User: A leucine flanked by two acidic residues marks this site on SigZ, an RNA polymerase sigma factor from Cesiribacter andamanensis. The binder is an antibody Fv.

Target: MPPEQRLAVCLAEMLQLLPEGDRLPLQWADLEGLPQEEVARRLNMSLSGAKSRIQRARIKLRQQLEECCTVALDSGGKITDYYPKKGC

Starting Fv: VH: QVQLVQSGAEVRKPGASVTVSCKTSGYTFNRHAYVWVRQAPGQGLEWMGVIYPGDGKTYFAQKFKGRVTLTRDTSTSTVFMELSSLRSDDTAIYYCARGAYFELPEVGLFNLLFWGQGTLVTVSS VL: DIVMTQSPLSLPVTPGEAASISCRSSQSLLYSKGSKFLDWYLQKPGQSPQLLIYLNFFQFTGVPHRFSGSGSGTEFTLKISRVEAEDVGVYYCMQSLKGPTFGQGTKVEIK

The two are predicted to dock like this:
């Protein structure tokens, strides 16, 4: 499996564990690529509010990844592997 | 709005090569995996290979190794599939598809949310 | 490659009835936290495939809630709670854990 796909697998697993309030914005904006205006409409908030919500959700997802997945890097900082940590 | 627009139908003789292009819109071109799938007449979907345009890495189904080349042009947000040494059983509709992705960290997935319209390639003597 | 096996290959249905399509993988599609790397696609007559369910969990935006995926490990099911005429076409499962591979397809048609 490509290293990029291993990371994607871990991220998808972490996304499913997020609360719906974080998961839905990421599903819409990131995974499915809906315009942020449309995400704002679905969340019933301003465009700037939706952008902030999406960014906070991305940060939570990255924090979940760092807590629950081991990421291996080569000497150039490129991701070479990752896998879940026990206890998450 | 995401659109994948493929080049038009092609006719080739056995032993020739064909290239199908797949142009997408948007600034996220380099973030996605782009997957090539074909469908012979009356048959199912068959994975051929994948390209990550960001670094140009490619991975192929075993059946197509050595005959398929995948490339991209970042300036036009276009991926290309070349199939060489064509045979009559390569007659099929060829699809490109774009995977989902994560923004932070940036990585593409194989969940194929968006598909091109398909390109018929006919191989006949 | 992971081999995906669908059953049935042909499924005549009456509108308003439920339908089920099975998909079996040659190896487990379960990842550590319970994610199932199985997608379901529908190819309507004359159209490109379209995503219905991904990661055996997410319903793609715009897909009716009558479509649902279940199962784990090597055994998966797509259910259509009330089939409508627009649901005709060929349904494919696909594993997304590795280089993606498809099942043979299940043709759903109105009888």
């Amino acid at each position: 499996m490509p290293p990029e796909q291993r990371l994607a697998v871990c991220l998808a697993e972490m996304l499913q564990l997020l609360p719906e309030g974080d998961r839905l914005p990421l599903q819409w904006a990131d995974l499915e690529g809906l315009p942020q205006e449309e995400v704002a409409r679905r969340l019933n908030m301003s465009l700037s509010g939706a952008k902030s919500r999406i960014q906070r959700a991305r940060i939570k997802l990255r924090q979940q990844l760092e807590e629950c997945c081991t990421v291996a890097l080569d000497s150039g900082g490129k991701i070479t592997d990752y896998y879940p940590k026990k206890g998450c | 709005q995401v659109q994948l627009v493929q080049s038009g139908a092609e006719v080739r003789k056995p032993g020739a090569s064909v290239t199908v292009s797949c142009k997408t819109s948007g600034y996220t071109f380099n973030r996605h995996a782009y997957v090539w799938v074909r469908q012979a007449p009356g048959q199912g979907l068959e994975w051929m290979g994948v390209i990550y345009p960001g670094d140009g890495k490619t991975y192929f189904a075993q059946k197509f190794k050595g005959r398929v080349t995948l490339t991209r042009d970042t300036s036009t947000s276009t991926v290309f599939m070349e199939l060489s040494s064509l045979r009559s059983d390569d007659t099929a509709i060829y699809y490109c598809a774009r995977g989902a992705y994560f923004e932070l960290p940036e990585v593409g997935l194989f969940n194929l949310l968006f598909w091109g319209q398909g390109t018929l390639v006919t191989v006949s003597s | 490659d992971i081999v995906m096996t669908q059953s049935p290959l042909s499924l005549p249905v009456t509108p308003g009835e439920a339908a089920s399509i099975s998909c079996r993988s040659s190896q487990s599609l379960l990842y550590s936290k319970g994610s199932k790397f199985l997608d379901w696609y529908l190819q309507k007559p004359g159209q490109s495939p379209q995503l219905l369910i991904y990661l055996n969990f997410f319903q793609f935006t715009g897909v009716p809630h009558r479509f649902s995926g279940s199962g784990s490990g090597t055994e998966f099911t797509l259910k259509i709670s009330r089939v409508e005429a627009e649901d005709v076409g060929v349904y494919y499962c696909m594993q997304s854990l590795k280089g993606p591979t498809f099942g043979q397809g299940t043709k759903v048609e109105i009888k």

How should I read the results?

Model: Every structure and binding outcome here is a prediction, with no experiment behind it. Numbering is sequential along each chain. HC and LC mark the antibody's heavy and light chains, and unmarked residues are the target's. Each design is built on and compared with the reference, the best so far.

User: HC Tyr101 grazes Ala29, Asp30 and Leu31, HC Leu104 rests on Arg58 and Arg62, and LC Tyr54 touches Leu31 and hydrogen-bonds to Glu32. What do HC Y101F, HC L104K and LC Y54N do to binding?

Model: They weaken predicted binding sharply, and no reliable pose emerges. Lysine beside two arginines and the loss of tyrosine's reach toward Glu32 are both plausible causes.

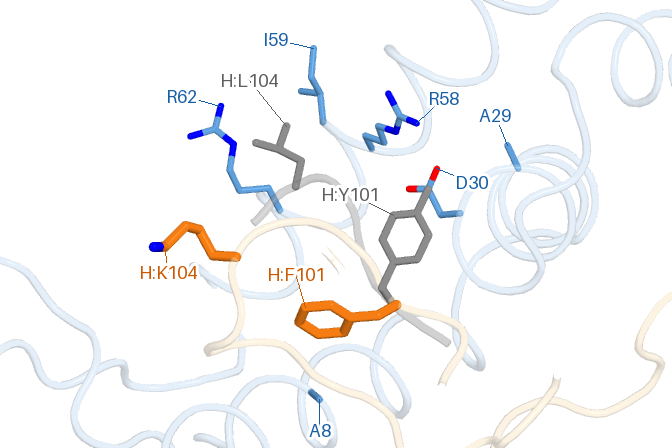
HC L104K and Y101F overlaid on the reference pose near Asp30, Arg58 and Arg62, with old side chains gray, new ones orange and target residues blue. These views use one predicted model apiece and draw its polar contacts as dashes; a bond that most other predictions lack is treated as absent in the text.

User: HC Pro105 touches Leu11 and Leu65; LC Tyr31 touches Val9, Glu13 and Pro84; LC Phe58 touches Leu15, Gln16, Arg23 and Gln27. Do HC P105F, LC Y31V and LC F58L make a gain-of-binding design?

Model: Yes, it gains predicted binding and becomes the reference. HC Phe105 adds Leu7 and Ile79, perhaps filling a hydrophobic patch better than proline. LC Val31 keeps only Val9, and LC Leu58 only Gln27.

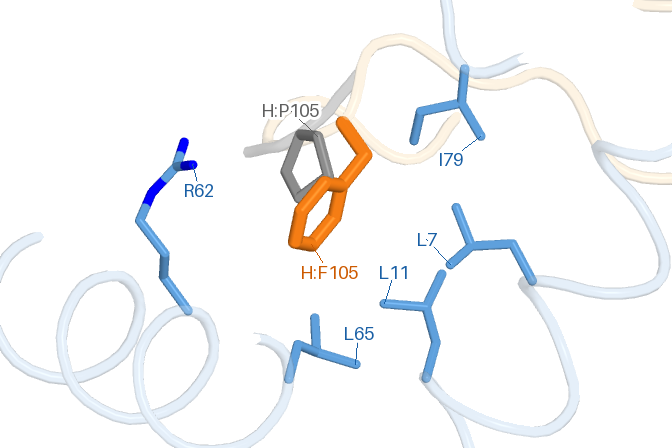
HC P105F among Leu7, Leu11, Leu65 and Ile79.

User: HC Tyr59 touches Pro2, and HC Phe110 touches Pro2 and Gln5. Is my colleague right that HC Y59F with HC F110L binds more poorly?

Model: No, predicted binding is comparable, so the reference stays. HC Phe59 still meets Pro2, and HC Leu110 keeps Gln5, suggesting that the hydroxyl and ring removed matter little.

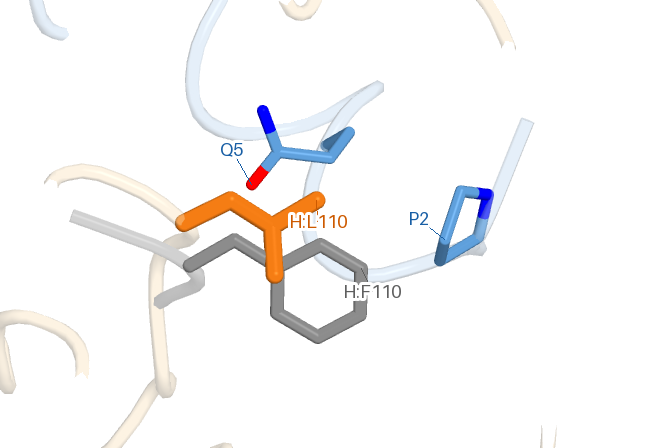
HC F110L beside Pro2 and Gln5.

User: HC Tyr101 skims Asp30 and Leu31, while HC Phe102 nestles among Leu11, Asp30, Leu31 and Leu61. Does the design with HC Y101P and HC F102W lose affinity?

Model: Yes, much predicted affinity is lost, and the pose is uncertain. Proline may distort CDR-H3, or tryptophan may overfill the space between the leucines.

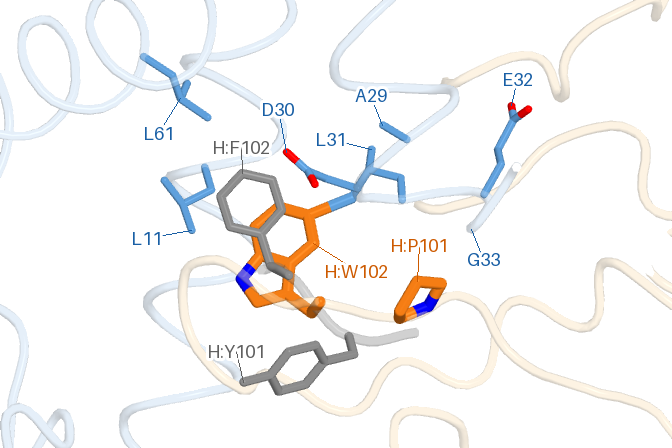
HC F102W and Y101P near Leu11, Asp30, Leu31 and Leu61.

User: HC Glu103 and HC Gly108 make backbone hydrogen bonds to Asp30 and Gln5 respectively, and LC Tyr54 bonds to Glu32. What is the effect of HC E103N, HC G108Y and LC Y54H?

Model: Negative, and strongly so in the prediction, with no dependable pose. Tyrosine may not fit where glycine sits, and histidine may fall short of Glu32.

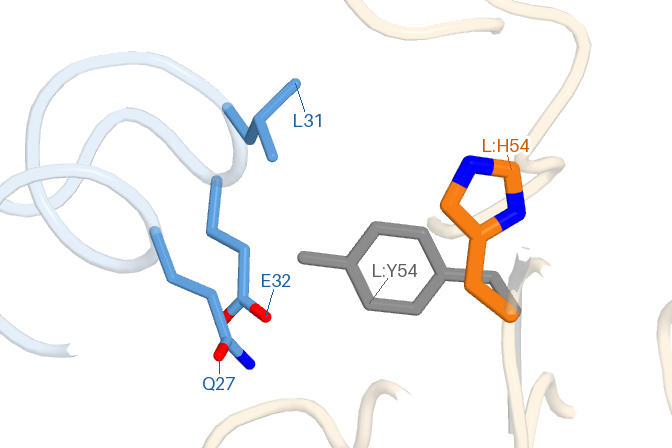
LC Y54H overlaid on the reference pose near Gln27, Leu31 and Glu32.

User: HC Asn30 has no lasting target contact, and LC Phe37 lies against Gln5 and Val9. Do HC N30T and LC F37L reduce affinity?

Model: No, they raise predicted affinity, and both enter the reference. LC Leu37 meets Ala8 and Val9, small nonpolar residues that may suit it better than a ring. HC Thr30 makes no steady contact, though it could help indirectly.

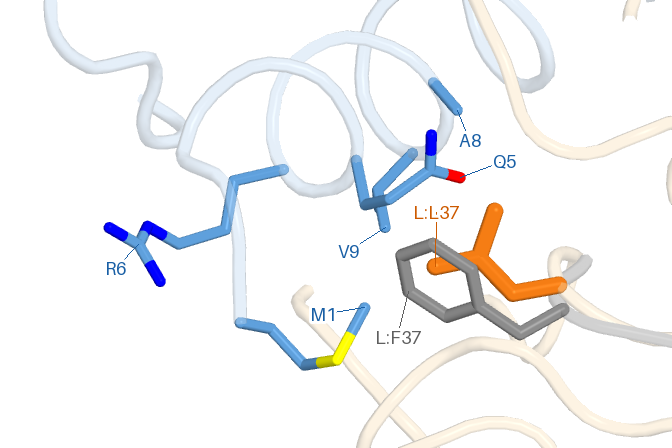
LC F37L beside Gln5, Ala8 and Val9.

User: HC Leu104 lies along Arg58, Leu61 and Arg62, and LC Ser32 touches Pro84. What do HC L104K and LC S32I do to binding?

Model: They weaken predicted binding. LC Ile32 adds Met14 and Cys88, but HC Lys104 retains only Arg58. A positive charge probably suits this basic, partly hydrophobic surface poorly.

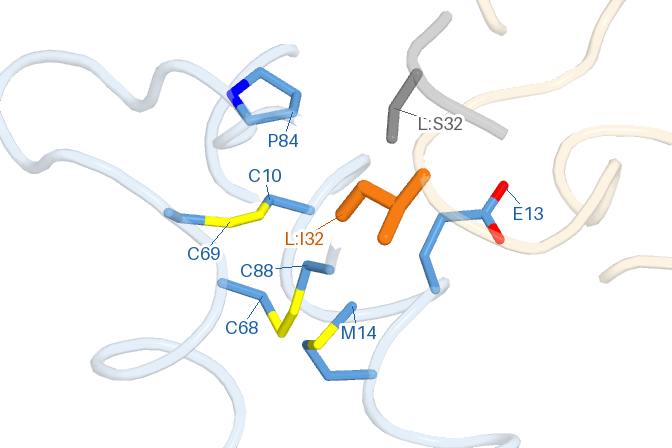
LC S32I near Met14, Pro84 and Cys88.

User: HC Gly108 brushes Glu4 and Gln5, LC Ser35 has no stable contact, and LC Phe57 covers Leu15 and Gln16. Should HC G108P, LC S35A and LC F57S count as a gain?

Model: No, the design loses predicted binding. HC Pro108 touches Glu4, but neither LC Ala35 nor LC Ser57 engages the target. Uncovering Leu15 may be costly, as may stiffening CDR-H3.

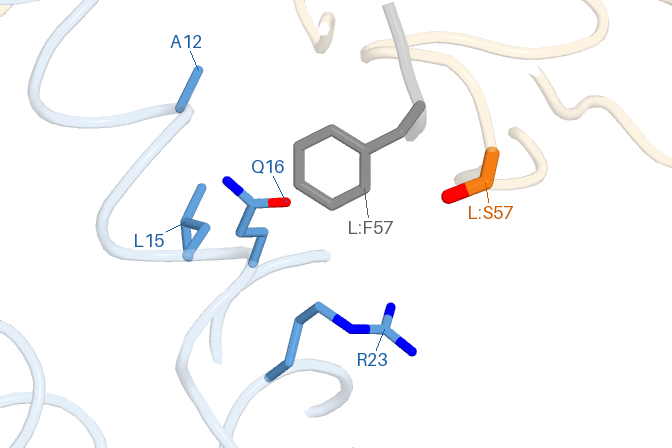
LC F57S near Leu15, Gln16 and Arg23.

User: HC Phe102 sits among the leucines, HC Glu103 holds Asp30, and LC Tyr54 touches Gln27 and Glu32. My colleague expects poorer binding from HC F102Y, HC E103R and LC Y54S. Is that so?

Model: Yes, the prediction is far poorer. HC Tyr102 keeps the leucines but brings them a polar hydroxyl. HC Arg103 lacks the backbone bond to Asp30 and approaches Arg58, while LC Ser54 loses contact. Each could contribute.

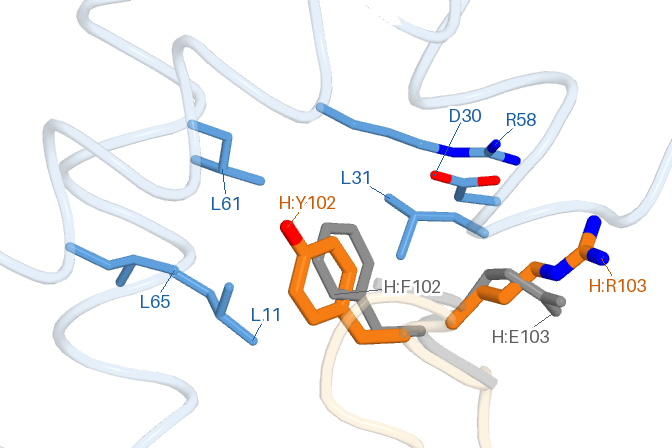
HC F102Y and E103R near Leu11, Asp30, Leu31, Arg58 and Leu61.

User: HC Glu103 bonds to Asp30, HC Leu104 touches Arg58, Leu61 and Arg62, and LC Phe57 covers Leu15 and Gln16. Do HC E103H, HC L104W and LC F57H cost affinity?

Model: Yes, predicted affinity falls steeply. HC His103 leaves Asp30 for Arg58, HC Trp104 shifts to Gln55, Arg58 and Ile59, and LC His57 disengages. The bulkier residues may displace CDR-H3.

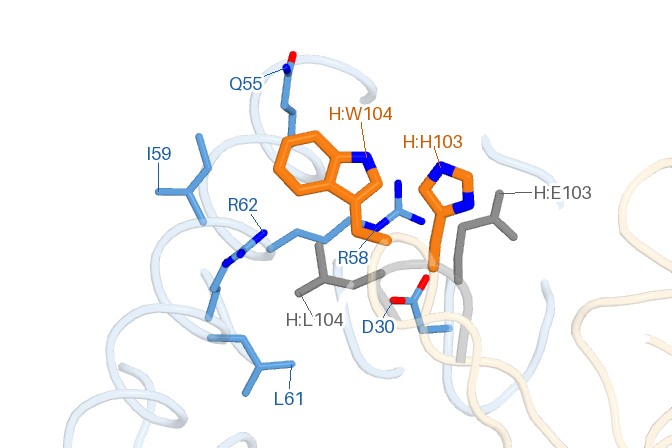
HC L104W and E103H near Asp30, Gln55, Arg58 and Ile59.

User: HC Lys57 grazes Lys78, HC Glu103 holds Asp30, and HC Phe110 touches Met1, Pro2 and Gln5. What is the effect of HC K57R, E103K and F110Y?

Model: Positive, by prediction, making this the reference. HC Arg57 forms a salt bridge with Glu4, a plausible source of the gain. HC Lys103 preserves the backbone bond to Asp30 despite nearby Arg58, and HC Tyr110 keeps Gln5.

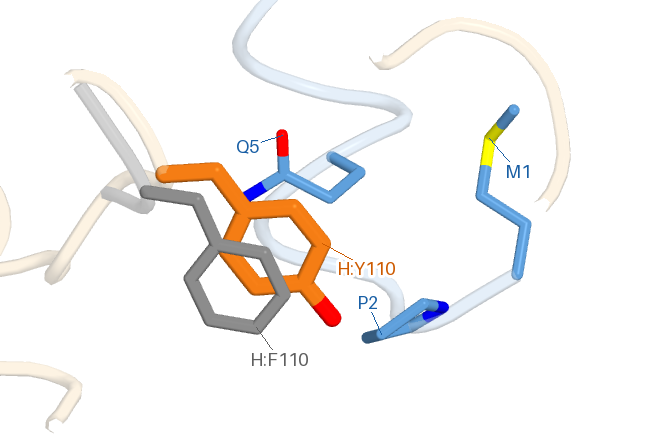
HC F110Y beside Met1, Pro2 and Gln5.

User: HC Tyr52 rests on Glu4, HC Tyr110 on Gln5, and LC Phe57 on Leu15, Gln16 and Arg23. Do HC Y52I, HC Y110R and LC F57S reduce affinity?

Model: Yes, they greatly reduce predicted affinity. HC Arg110 still meets Gln5, but HC Ile52 and LC Ser57 lose contact, suggesting that the missing rings supply useful packing.

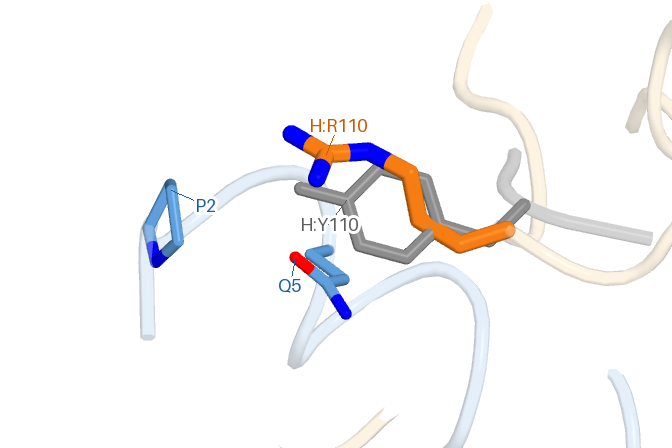
HC Y110R beside Pro2 and Gln5.

User: HC Tyr59 touches Pro2, LC Gly34 skims Glu13, and LC Leu55 touches Ala12. What do HC Y59R, LC G34A and LC L55K do to binding?

Model: They weaken predicted binding severely, leaving no trustworthy pose. Charges against nonpolar Pro2 and Ala12 may be responsible.

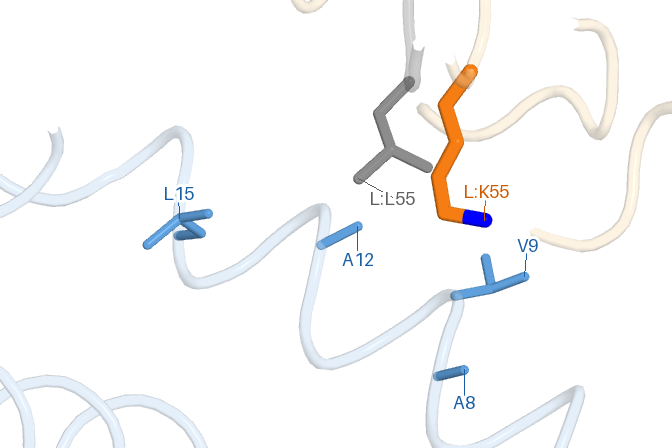
LC L55K near Ala8, Val9, Ala12 and Leu15.

User: HC Tyr52 and HC Arg57 engage Glu4, and HC Tyr101 brushes Asp30 and Leu31. Do HC Y52I, R57K and Y101H make a gain-of-binding design?

Model: No, it loses predicted binding. HC His101 stays marginal, HC Ile52 only grazes Glu4, and HC Lys57 sits near like-charged Lys78. The looser hold on Glu4 probably outweighs a new salt bridge between HC Asp55 and Lys78.

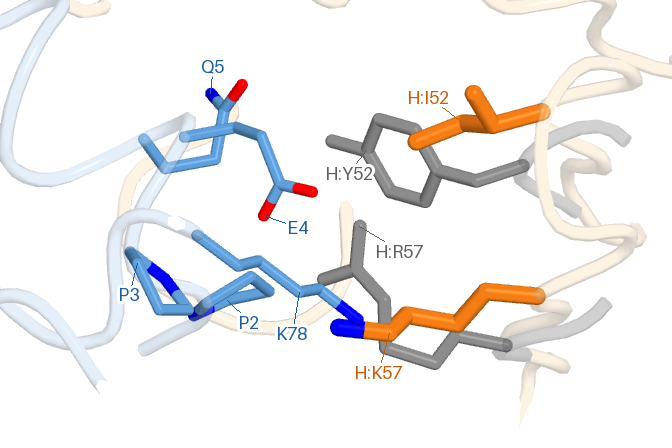
HC Y52I and R57K near Glu4 and Lys78.

User: HC Tyr110 touches Gln5, while LC Tyr54 and LC Thr61 both hydrogen-bond to Glu32. Is my colleague right to expect poorer binding from HC Y110M, LC Y54M and LC T61F?

Model: Yes, predicted binding is much poorer. HC Met110 keeps Gln5, LC Met54 touches only Leu31, and LC Phe61 reaches Arg42 while keeping its backbone bond to Glu32. That glutamate loses two hydroxyl partners, the likeliest cause.

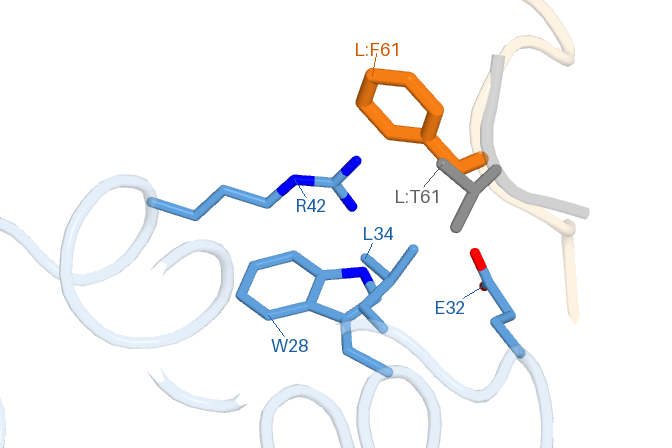
LC T61F near Trp28, Glu32, Leu34 and Arg42.

User: Which design is best overall?

Model: The one carrying HC N30T, K57R, E103K, P105F and F110Y with LC Y31V, F37L and F58L. Its predicted binding is far better than the start's, with a confidently modelled interface.

Final Fv: VH: QVQLVQSGAEVRKPGASVTVSCKTSGYTFTRHAYVWVRQAPGQGLEWMGVIYPGDGRTYFAQKFKGRVTLTRDTSTSTVFMELSSLRSDDTAIYYCARGAYFKLFEVGLYNLLFWGQGTLVTVSS VL: DIVMTQSPLSLPVTPGEAASISCRSSQSLLVSKGSKLLDWYLQKPGQSPQLLIYLNFLQFTGVPHRFSGSGSGTEFTLKISRVEAEDVGVYYCMQSLKGPTFGQGTKVEIK

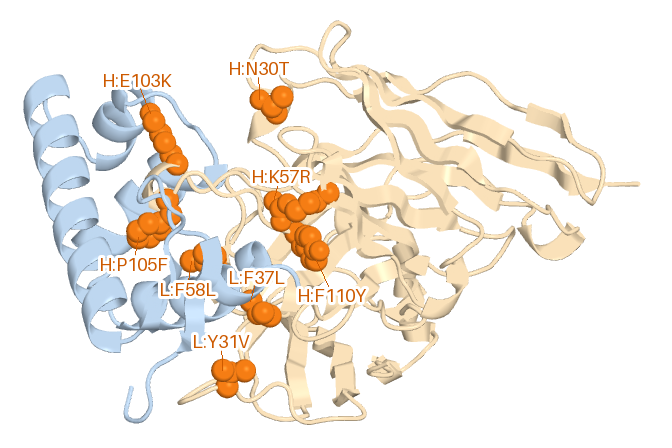
The final complex, with the target pale blue, the binder pale orange and mutated side chains as orange spheres.

User: What does this target want from a binder?

Model: The predictions favor a hydrophobic CDR-H3, with HC Phe102, Leu104 and Phe105 against the target's leucines, and a residue at HC 103 that preserves the backbone bond to Asp30. Around it, they favor hydroxyls at LC 54 and 61 for Glu32, HC Tyr52 and Arg57 for Glu4, LC Phe57 over Leu15, and compact LC Leu37 against Ala8 and Val9.

They disfavor designs that replace LC Tyr54, LC Phe57 or HC Gly108, enlarge HC 102 or 104, or put positive charge at HC 59, HC 104 or LC 55. Because the mutations come in groups, each single-position preference remains an inference.